A minibinder for a Bacillus sporulation protein

The surface that this minibinder covers on its target, a Bacillus sporulation protein, is made of helices and mixes exposed hydrophobic side chains with charged and polar ones. Every structure and binding effect described here is inferred by computation, and none has been measured.

The target sequence: MSKSSPVLDALRHSRHDWLNRLQLIKIHLSMGDVHRIDGLIREFVAEANHESHLMNLKMPQFSEFIFTYNWCSNPFKLSFEVLGDNKDISYLDEKLLYWTKELLSILHVSIDVYVENHMCITIQILEKNSFFFDYRGRIQNFYAIQQYLEMNNDFSITYQINEDELCISLEEK

The starting binder, 63 residues long: SRYSEEEVRSVYEEFEEYKEELRENGEPLNPFTLFRFYDRISDRIGPYGILAFVEILIDFAAQ

The predicted pose of the binder on its target:
Amino acid sequence: MSKSSPVLDALRHSRHDWLNRLQLIKIHLSMGDVHRIDGLIREFVAEANHESHLMNLKMPQFSEFIFTYNWCSNPFKLSFEVLGDNKDISYLDEKLLYWTKELLSILHVSIDVYVENHMCITIQILEKNSFFFDYRGRIQNFYAIQQYLEMNNDFSITYQINEDELCISLEEK
Amino acid sequence: SRYSEEEVRSVYEEFEEYKEELRENGEPLNPFTLFRFYDRISDRIGPYGILAFVEILIDFAAQ
Repeated sequence: MSKSSPVLDALRHSRHDWLNRLQLIKIHLSMGDVHRIDGLIREFVAEANHESHLMNLKMPQFSEFIFTYNWCSNPFKLSFEVLGDNKDISYLDEKLLYWTKELLSILHVSIDVYVENHMCITIQILEKNSFFFDYRGRIQNFYAIQQYLEMNNDFSITYQINEDELCISLEEK
Repeated sequence: SRYSEEEVRSVYEEFEEYKEELRENGEPLNPFTLFRFYDRISDRIGPYGILAFVEILIDFAAQ
């Protein structure tokens, strides 16, 4: 990663994503499944809107991490959604990034990497700013995760965990 | 049918107007602005309008 141009890497991934989306549409076009085509395009529109909304929150480091996460060989597939208002929350950029990176690092060594693992991050910008992390997969080591979630001083954290799911709610104090 | 041709024509006419709007605003035609166009029309079109938009996408990708 550090040896290649970040701009060229971003262009390659953007091109591949666009071509993959078009190929999916062409497949359903060949089958005459117009309802599924409409569904696919609505999904792509929703994804684009969430990307734009995330950029409007003024968290460039967190946003870059989220946008590029799936480009790497990670055990998670990561998705996200942004709800609520456009608001400058740049003061949270570094804190949220480092908290999230550490959480994912702990999960990497605590889960079964041979099954499908998904993380959905929901960013909710209302009167209070809330961040939800919904992991689904298989958890093998609970204690490291629980120790981390109970150590944090910057956020008010609640969570629920079982063998197949970890749901975390972060709120500003 | 006659209604299907009218719907297709309407989508293309709206798209031409949309492209002019983009030019006036200094915005590029790209996948983002194409999806924004779809979002604008999607609740008002049926299967033939959807296929017209797919043709617009395919033509854009061929450029």

The binder's second helix lies against target Trp18 and the stretch from Asp38 to Ala48. Its third helix covers target Ile25 and Val34, and also reaches Trp18, Asp38 and Ile41. Each mutant is made from the template, the best design so far, and ranked against it. Replacements are always in the binder.

What happens with Tyr38Asp and Ile58Glu? The tyrosine hydrogen-bonds to target Asp38 and rests on Ile41, while the isoleucine only grazes target Leu22, Lys26 and Leu29. The mutant ranks far lower and cannot be placed reliably on the target. Losing the ring and setting an acid beside target Asp38 may both contribute.

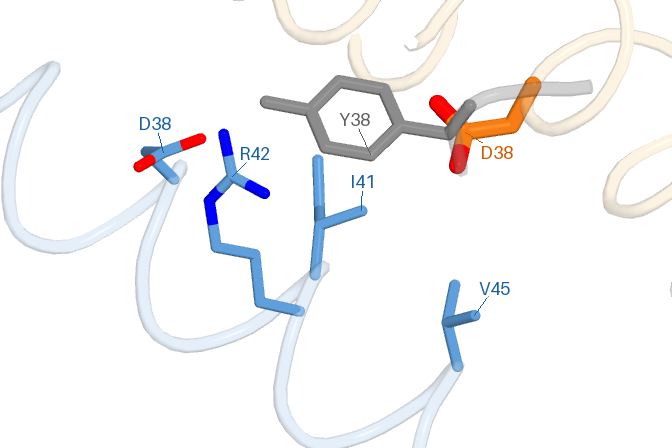
Tyr38Asp is shown with the old side chain in gray, the new one in orange, and target Asp38, Ile41, Arg42 and Val45 in blue. Here and below, any dashes link polar atoms that lie close in one sampled model; the text goes by what most predictions agree on, which may be fewer bonds.

How do Phe35Ile and Phe53Val fare? Binder Phe35 touches target Trp18, Ile41, Phe44 and Val45, and binder Phe53 also meets Ile41. This pair ranks far lower, with no dependable model of the complex. Both new side chains are smaller and branch next to the backbone, so they may fit the surface poorly.

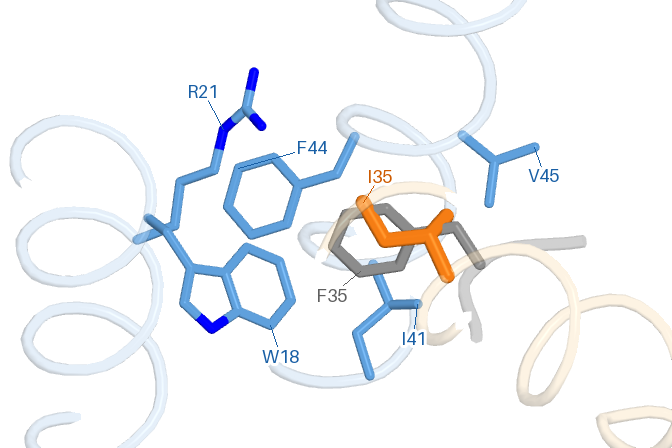
Phe35Ile appears among target Trp18, Arg21, Ile41, Phe44 and Val45.

What about Pro31Lys with Leu51Val? The proline sits against target Trp18, the leucine against target Val34. The result ranks far lower, and its position on the target is uncertain. Proline rings stack well on tryptophan, which lysine may not reproduce, though the shorter valine could also matter.

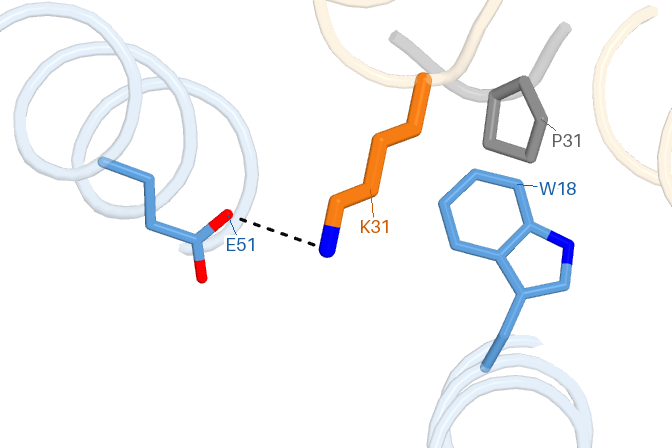
Pro31Lys is drawn with target Trp18 and Glu51.

Where do Phe32Arg and Val54Ile lead? The phenylalanine covers target Ala48 and the valine meets target Ile25. The mutant ranks far below the template, without a trustworthy binding mode. Arginine may be a poor cover for alanine, or isoleucine may crowd a snug contact.

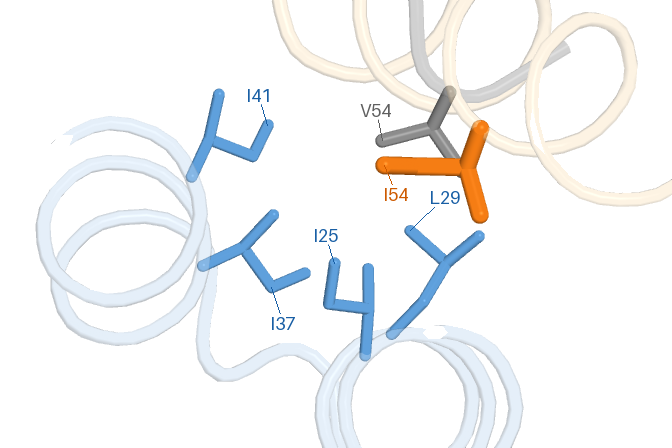
Val54Ile is seen beside target Ile25, Leu29, Ile37 and Ile41.

What follows from Asp39Asn and Asp43Glu? Binder Asp39 touches target Val45, and binder Asp43 forms a salt bridge with target Arg42. Conservative as they look, together they rank far lower and leave the complex undefined. Perhaps the lost charge matters, or the longer acid upsets the salt bridge.

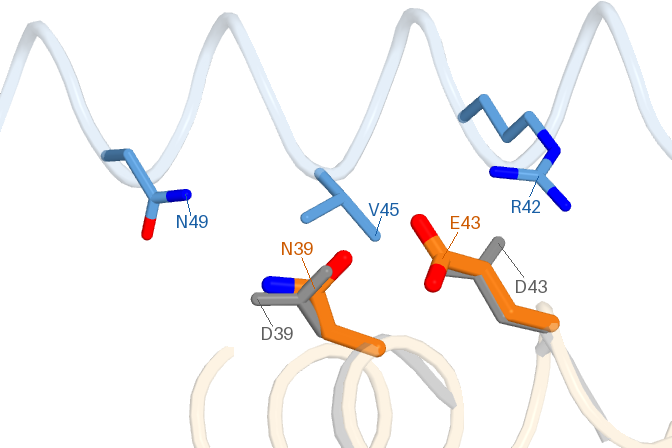
Asp39Asn and Asp43Glu are laid onto the template's pose near target Arg42, Val45 and Asn49.

What do Phe32Tyr and Leu51Ile do? The outgoing residues touch target Ala48 and Val34, respectively. This mutant ranks higher and becomes the template. Tyrosine keeps the Ala48 contact and also touches and hydrogen-bonds to target Glu51. The new isoleucine stays on Val34, and binder Ile50 now reaches target Ile37. A hydroxyl added to an already seated ring plausibly explains the gain, but the two replacements are not separated.

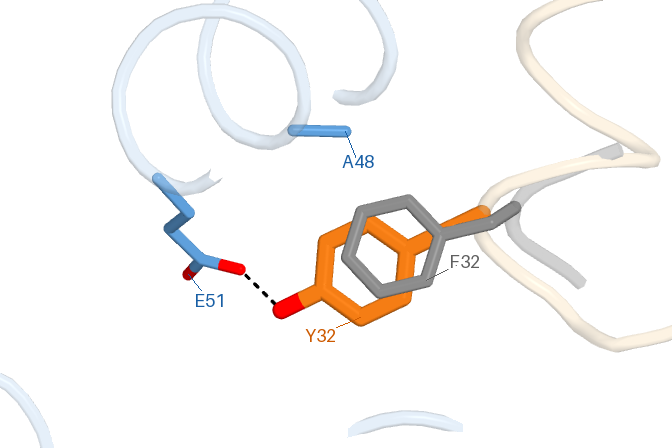
Phe32Tyr is shown with target Ala48 and Glu51.

How does the design respond to Phe35Leu and Ile58Met? The ring contacts target Trp18, Ile41, Phe44 and Val45, and the isoleucine now leans on target Lys26. The pair ranks higher, and both are carried forward. Leucine retains only Phe44 and Val45, while methionine spreads across target Leu22, Ile25 and Lys26. Binder Ser42 gains a backbone hydrogen bond with target Arg42, binder Leu57 reaches Leu22, and binder Ile50 leaves Ile37. Broader packing by the third helix may outweigh the lost ring contacts.

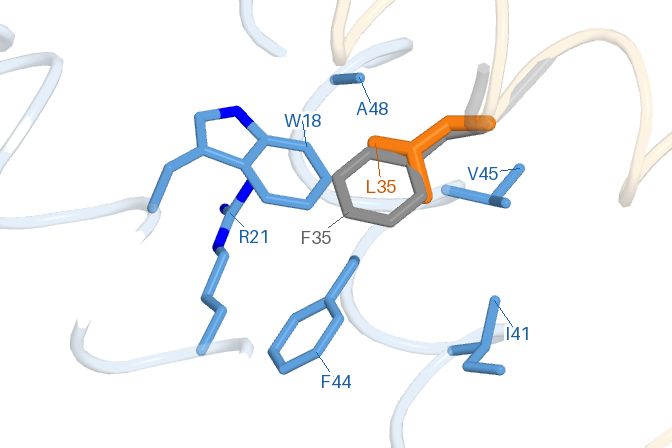
Phe35Leu appears with target Trp18, Ile41, Phe44, Val45 and their neighbours.

What comes of Leu35Met, Tyr38Lys and Pro47Leu? The leucine lies on target Phe44 and Val45, the tyrosine engages target Asp38 and Ile41, and the proline just brushes target Val34. The mutant ranks far lower and finds no reliable placement. Lysine could pair with Asp38 but lacks a ring to cover Ile41, one possible cause among several.

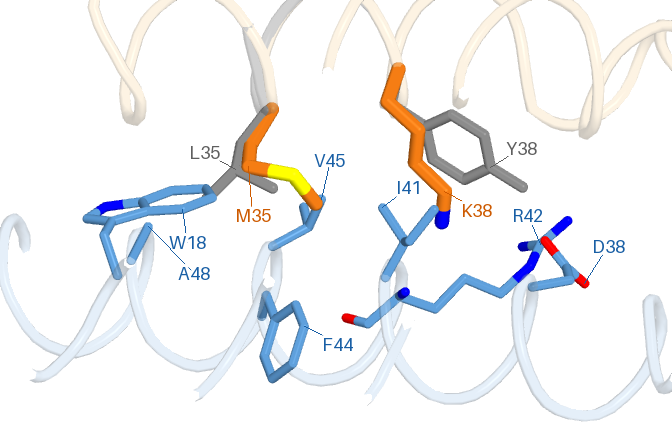
Leu35Met and Tyr38Lys are overlaid on the template's pose by target Asp38, Ile41, Phe44 and Val45.

And Leu35Ile, Ile50Arg and Ile51Met? The leucine meets target Phe44 and Val45, both isoleucines touch target Val34, and binder Ile50 also touches target Asp38. These rank far lower, with the complex uncertain. A charge pressed against Val34 could be costly, as could the changed branching at binder position 35.

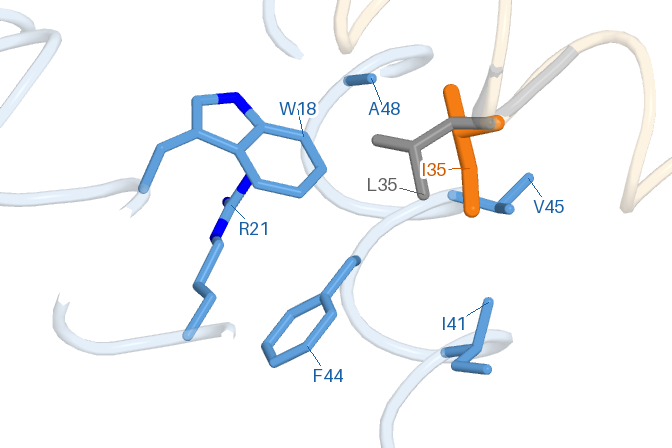
Leu35Ile is laid onto the template's pose among target Trp18, Ile41, Phe44 and Val45.

What should we expect of Tyr32Trp with Leu57Arg? The tyrosine covers target Ala48 and hydrogen-bonds to Glu51, while the leucine lies against target Trp18 and Leu22. The mutant ranks far lower, and no convincing arrangement emerges. The hydroxyl is gone and a charge enters a hydrophobic patch, so either could be responsible.

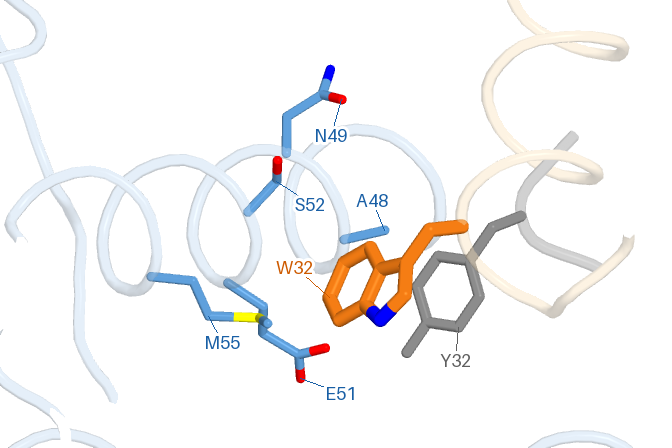
Tyr32Trp is drawn near target Ala48, Asn49, Glu51, Ser52 and Met55.

How do Leu35Val, Ile50Leu and Met58Leu compare with the template? On the target, the first position touches Phe44 and Val45, the second Val34 and Asp38, and the third Leu22, Ile25 and Lys26. They rank far lower, with no secure fit. All remain hydrophobic, which suggests that length and branching matter too.

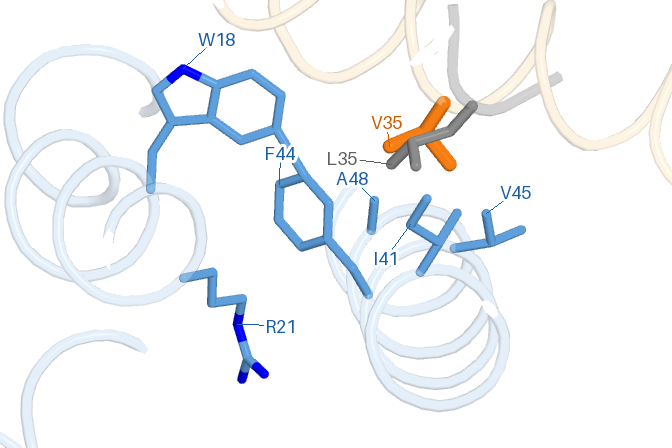
Leu35Val is seen with target Trp18, Ile41, Phe44 and Val45.

What is the effect of Asp39Glu, Pro47Lys and Ile51Leu? The aspartate touches target Val45, the proline grazes target Val34, and the isoleucine rests on that same valine. Ranking higher, this mutant becomes the template. Glutamate keeps Val45 and adds a hydrogen bond to target Asn49, lysine lies against Val34, and the restored leucine stays there too. The longer reach of glutamate and lysine may help, though no replacement can be credited alone.

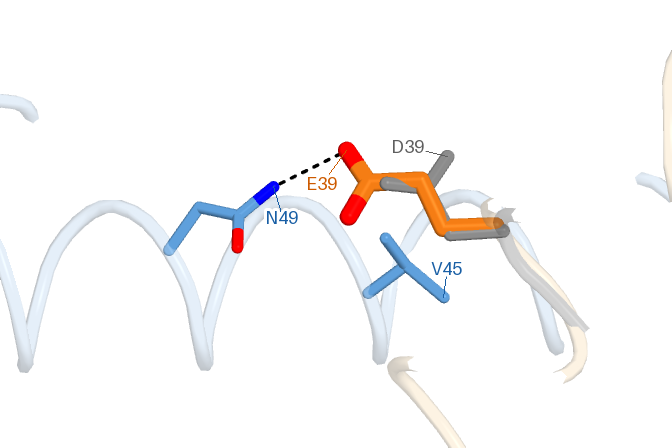
Asp39Glu is shown beside target Val45 and Asn49.

What if we make Tyr38Arg and Ala61Arg? The tyrosine contacts target Asp38 and Ile41, and the alanine scarcely reaches target Leu22. The pair ranks far lower and cannot be positioned with confidence. Any attraction to Asp38 apparently fails to offset the lost ring, the new charge near Leu22, or both.

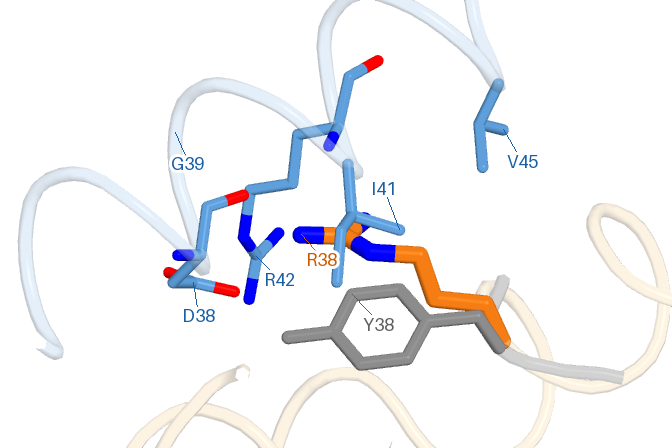
Tyr38Arg is overlaid on the template's pose near target Asp38, Ile41, Arg42 and Val45.

Where do Lys47Arg and Leu57Val land? The lysine touches target Val34, and the leucine touches target Trp18 and Leu22. The mutant ranks about level, so the template stays. Arginine keeps Val34, valine keeps Trp18 but loses Leu22, and binder Phe60 comes back into contact with Trp18. Loss and gain may roughly cancel.

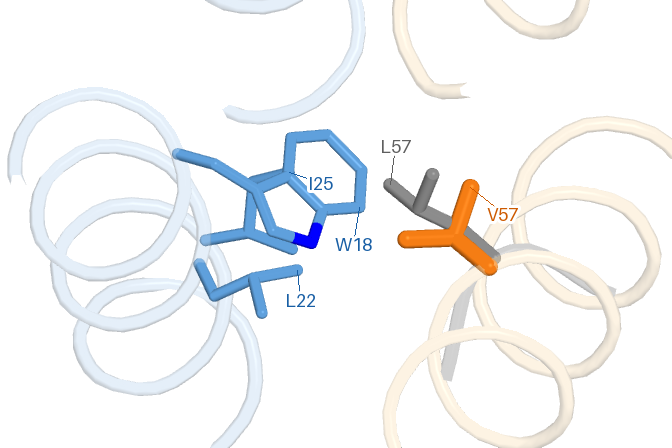
Leu57Val appears with target Trp18, Leu22 and Ile25.

What do Tyr38Met, Glu39Arg and Met58Leu bring? On the target, the tyrosine engages Asp38 and Ile41, the glutamate Val45 and Asn49, and the methionine Leu22, Ile25 and Lys26. This combination ranks far lower, its binding mode unresolved. Removing the existing hydrogen-bond partners of Asp38 and Asn49 is a plausible cause.

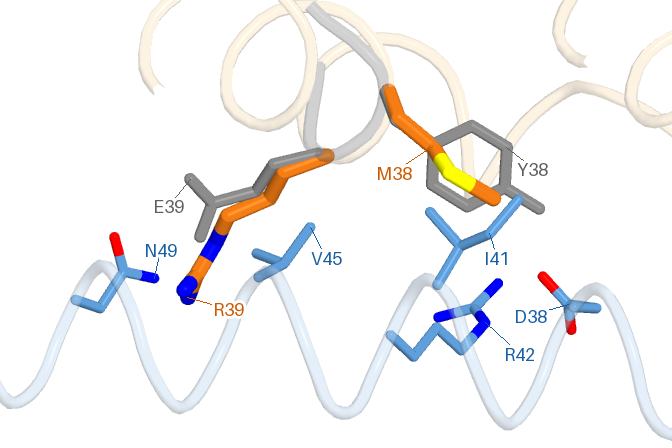
Tyr38Met and Glu39Arg are laid onto the template's pose by target Asp38, Ile41, Arg42, Val45 and Asn49.

How about Leu35Ile and Ile50Leu, an exchange of isomers? The leucine meets target Phe44 and Val45, the isoleucine target Val34 and Asp38. The exchange ranks far lower and yields no dependable complex. Size and charge are unchanged, so shape probably matters at one or both positions.

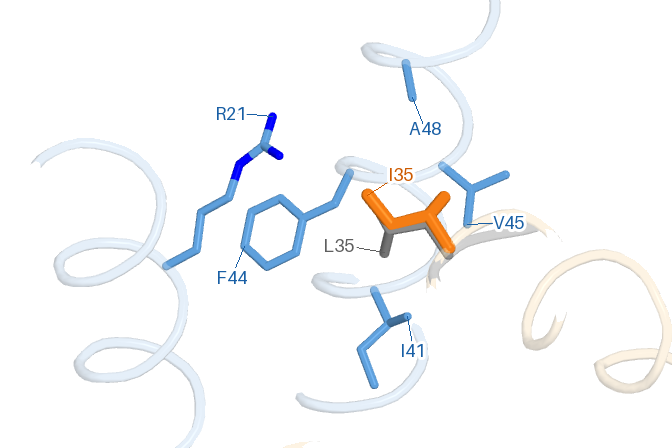
Leu35Ile is overlaid on the template's pose with target Arg21, Ile41, Phe44, Val45 and Ala48.

What results from Tyr38Ala and Glu39Leu? The old residues hydrogen-bond to target Asp38 and Asn49 while touching Ile41 and Val45. The mutant ranks far lower, with its placement in doubt. Neither new side chain can form those bonds, and alanine probably leaves Ile41 less covered.

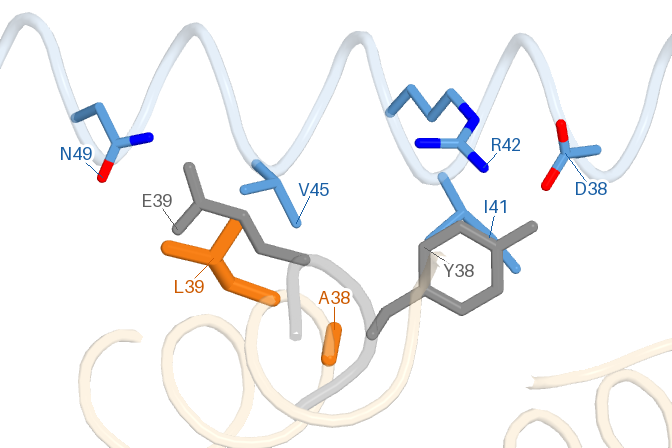
Glu39Leu and Tyr38Ala are drawn with target Asp38, Ile41, Arg42, Val45 and Asn49.

What happens with Glu39Arg, Ile50Leu and Phe53Leu? On the target, the glutamate meets Val45 and Asn49, the isoleucine Val34 and Asp38, and the phenylalanine Ile41. The mutant ranks far lower and has no reliable orientation. Arginine may be repelled by target Arg42, and the leucines may alter the third helix's fit.

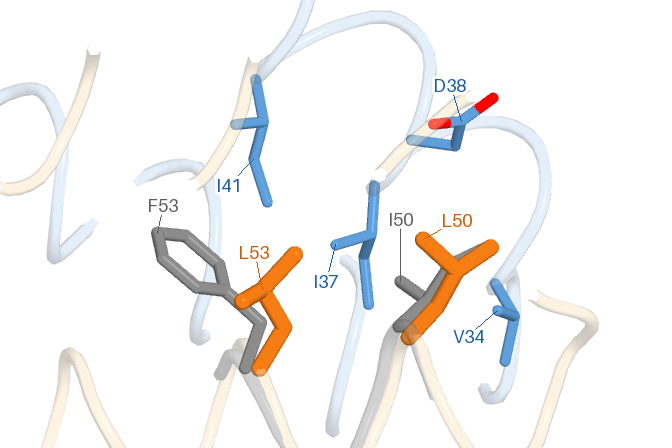
Ile50Leu and Phe53Leu are laid onto the template's pose near target Val34, Ile37, Asp38 and Ile41.

The best design overall carries Phe32Tyr, Phe35Leu, Asp39Glu, Pro47Lys and Ile58Met, with binder position 51 back at leucine. It ranks far higher than the start, and its interface is predicted with confidence.

Its sequence: SRYSEEEVRSVYEEFEEYKEELRENGEPLNPYTLLRFYERISDRIGKYGILAFVEILMDFAAQ

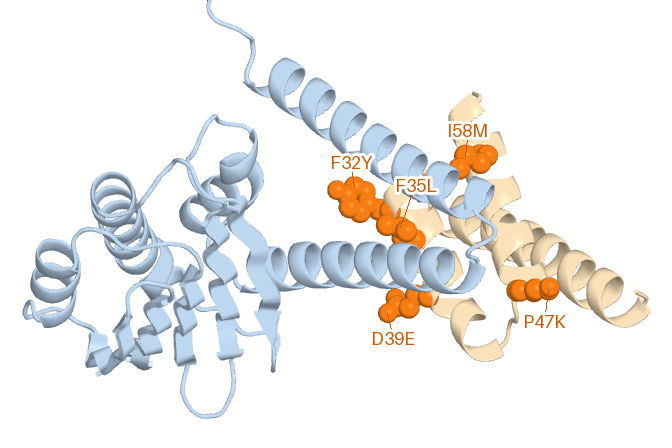
The whole final complex has the target in pale blue, the binder in pale orange, and side chains that differ from the start as orange spheres.

What, then, does this target want? On the binder's second helix, the predictions favor side chains that cover a hydrophobic residue while hydrogen-bonding to a polar neighbour: Tyr32 for target Ala48 and Glu51, Tyr38 for target Ile41 and Asp38, and Glu39 for target Val45 and Asn49. Alongside them, binder Pro31 covers target Trp18, binder Leu35 covers target Phe44 and Val45, and binder Ser42 and Asp43 engage target Arg42.

On the third helix they favor mostly hydrophobic packing: binder Lys47, Ile50 and Leu51 around target Val34, Phe53 on target Ile41, Val54 on target Ile25, and Leu57 and Met58 across target Trp18, Leu22, Ile25 and Lys26. Arginine at binder position 47, isoleucine at 51 and valine at 57 appear tolerated.

The predictions disfavor mutants that remove binder Tyr38, drop the acid at 39, put isoleucine or valine at 35, replace Ile50, or bring a charge to 57 or 58. Each of these comes paired with other replacements, so the warnings are inferences. Together they suggest matching the shape of each side chain to this surface as carefully as its chemistry.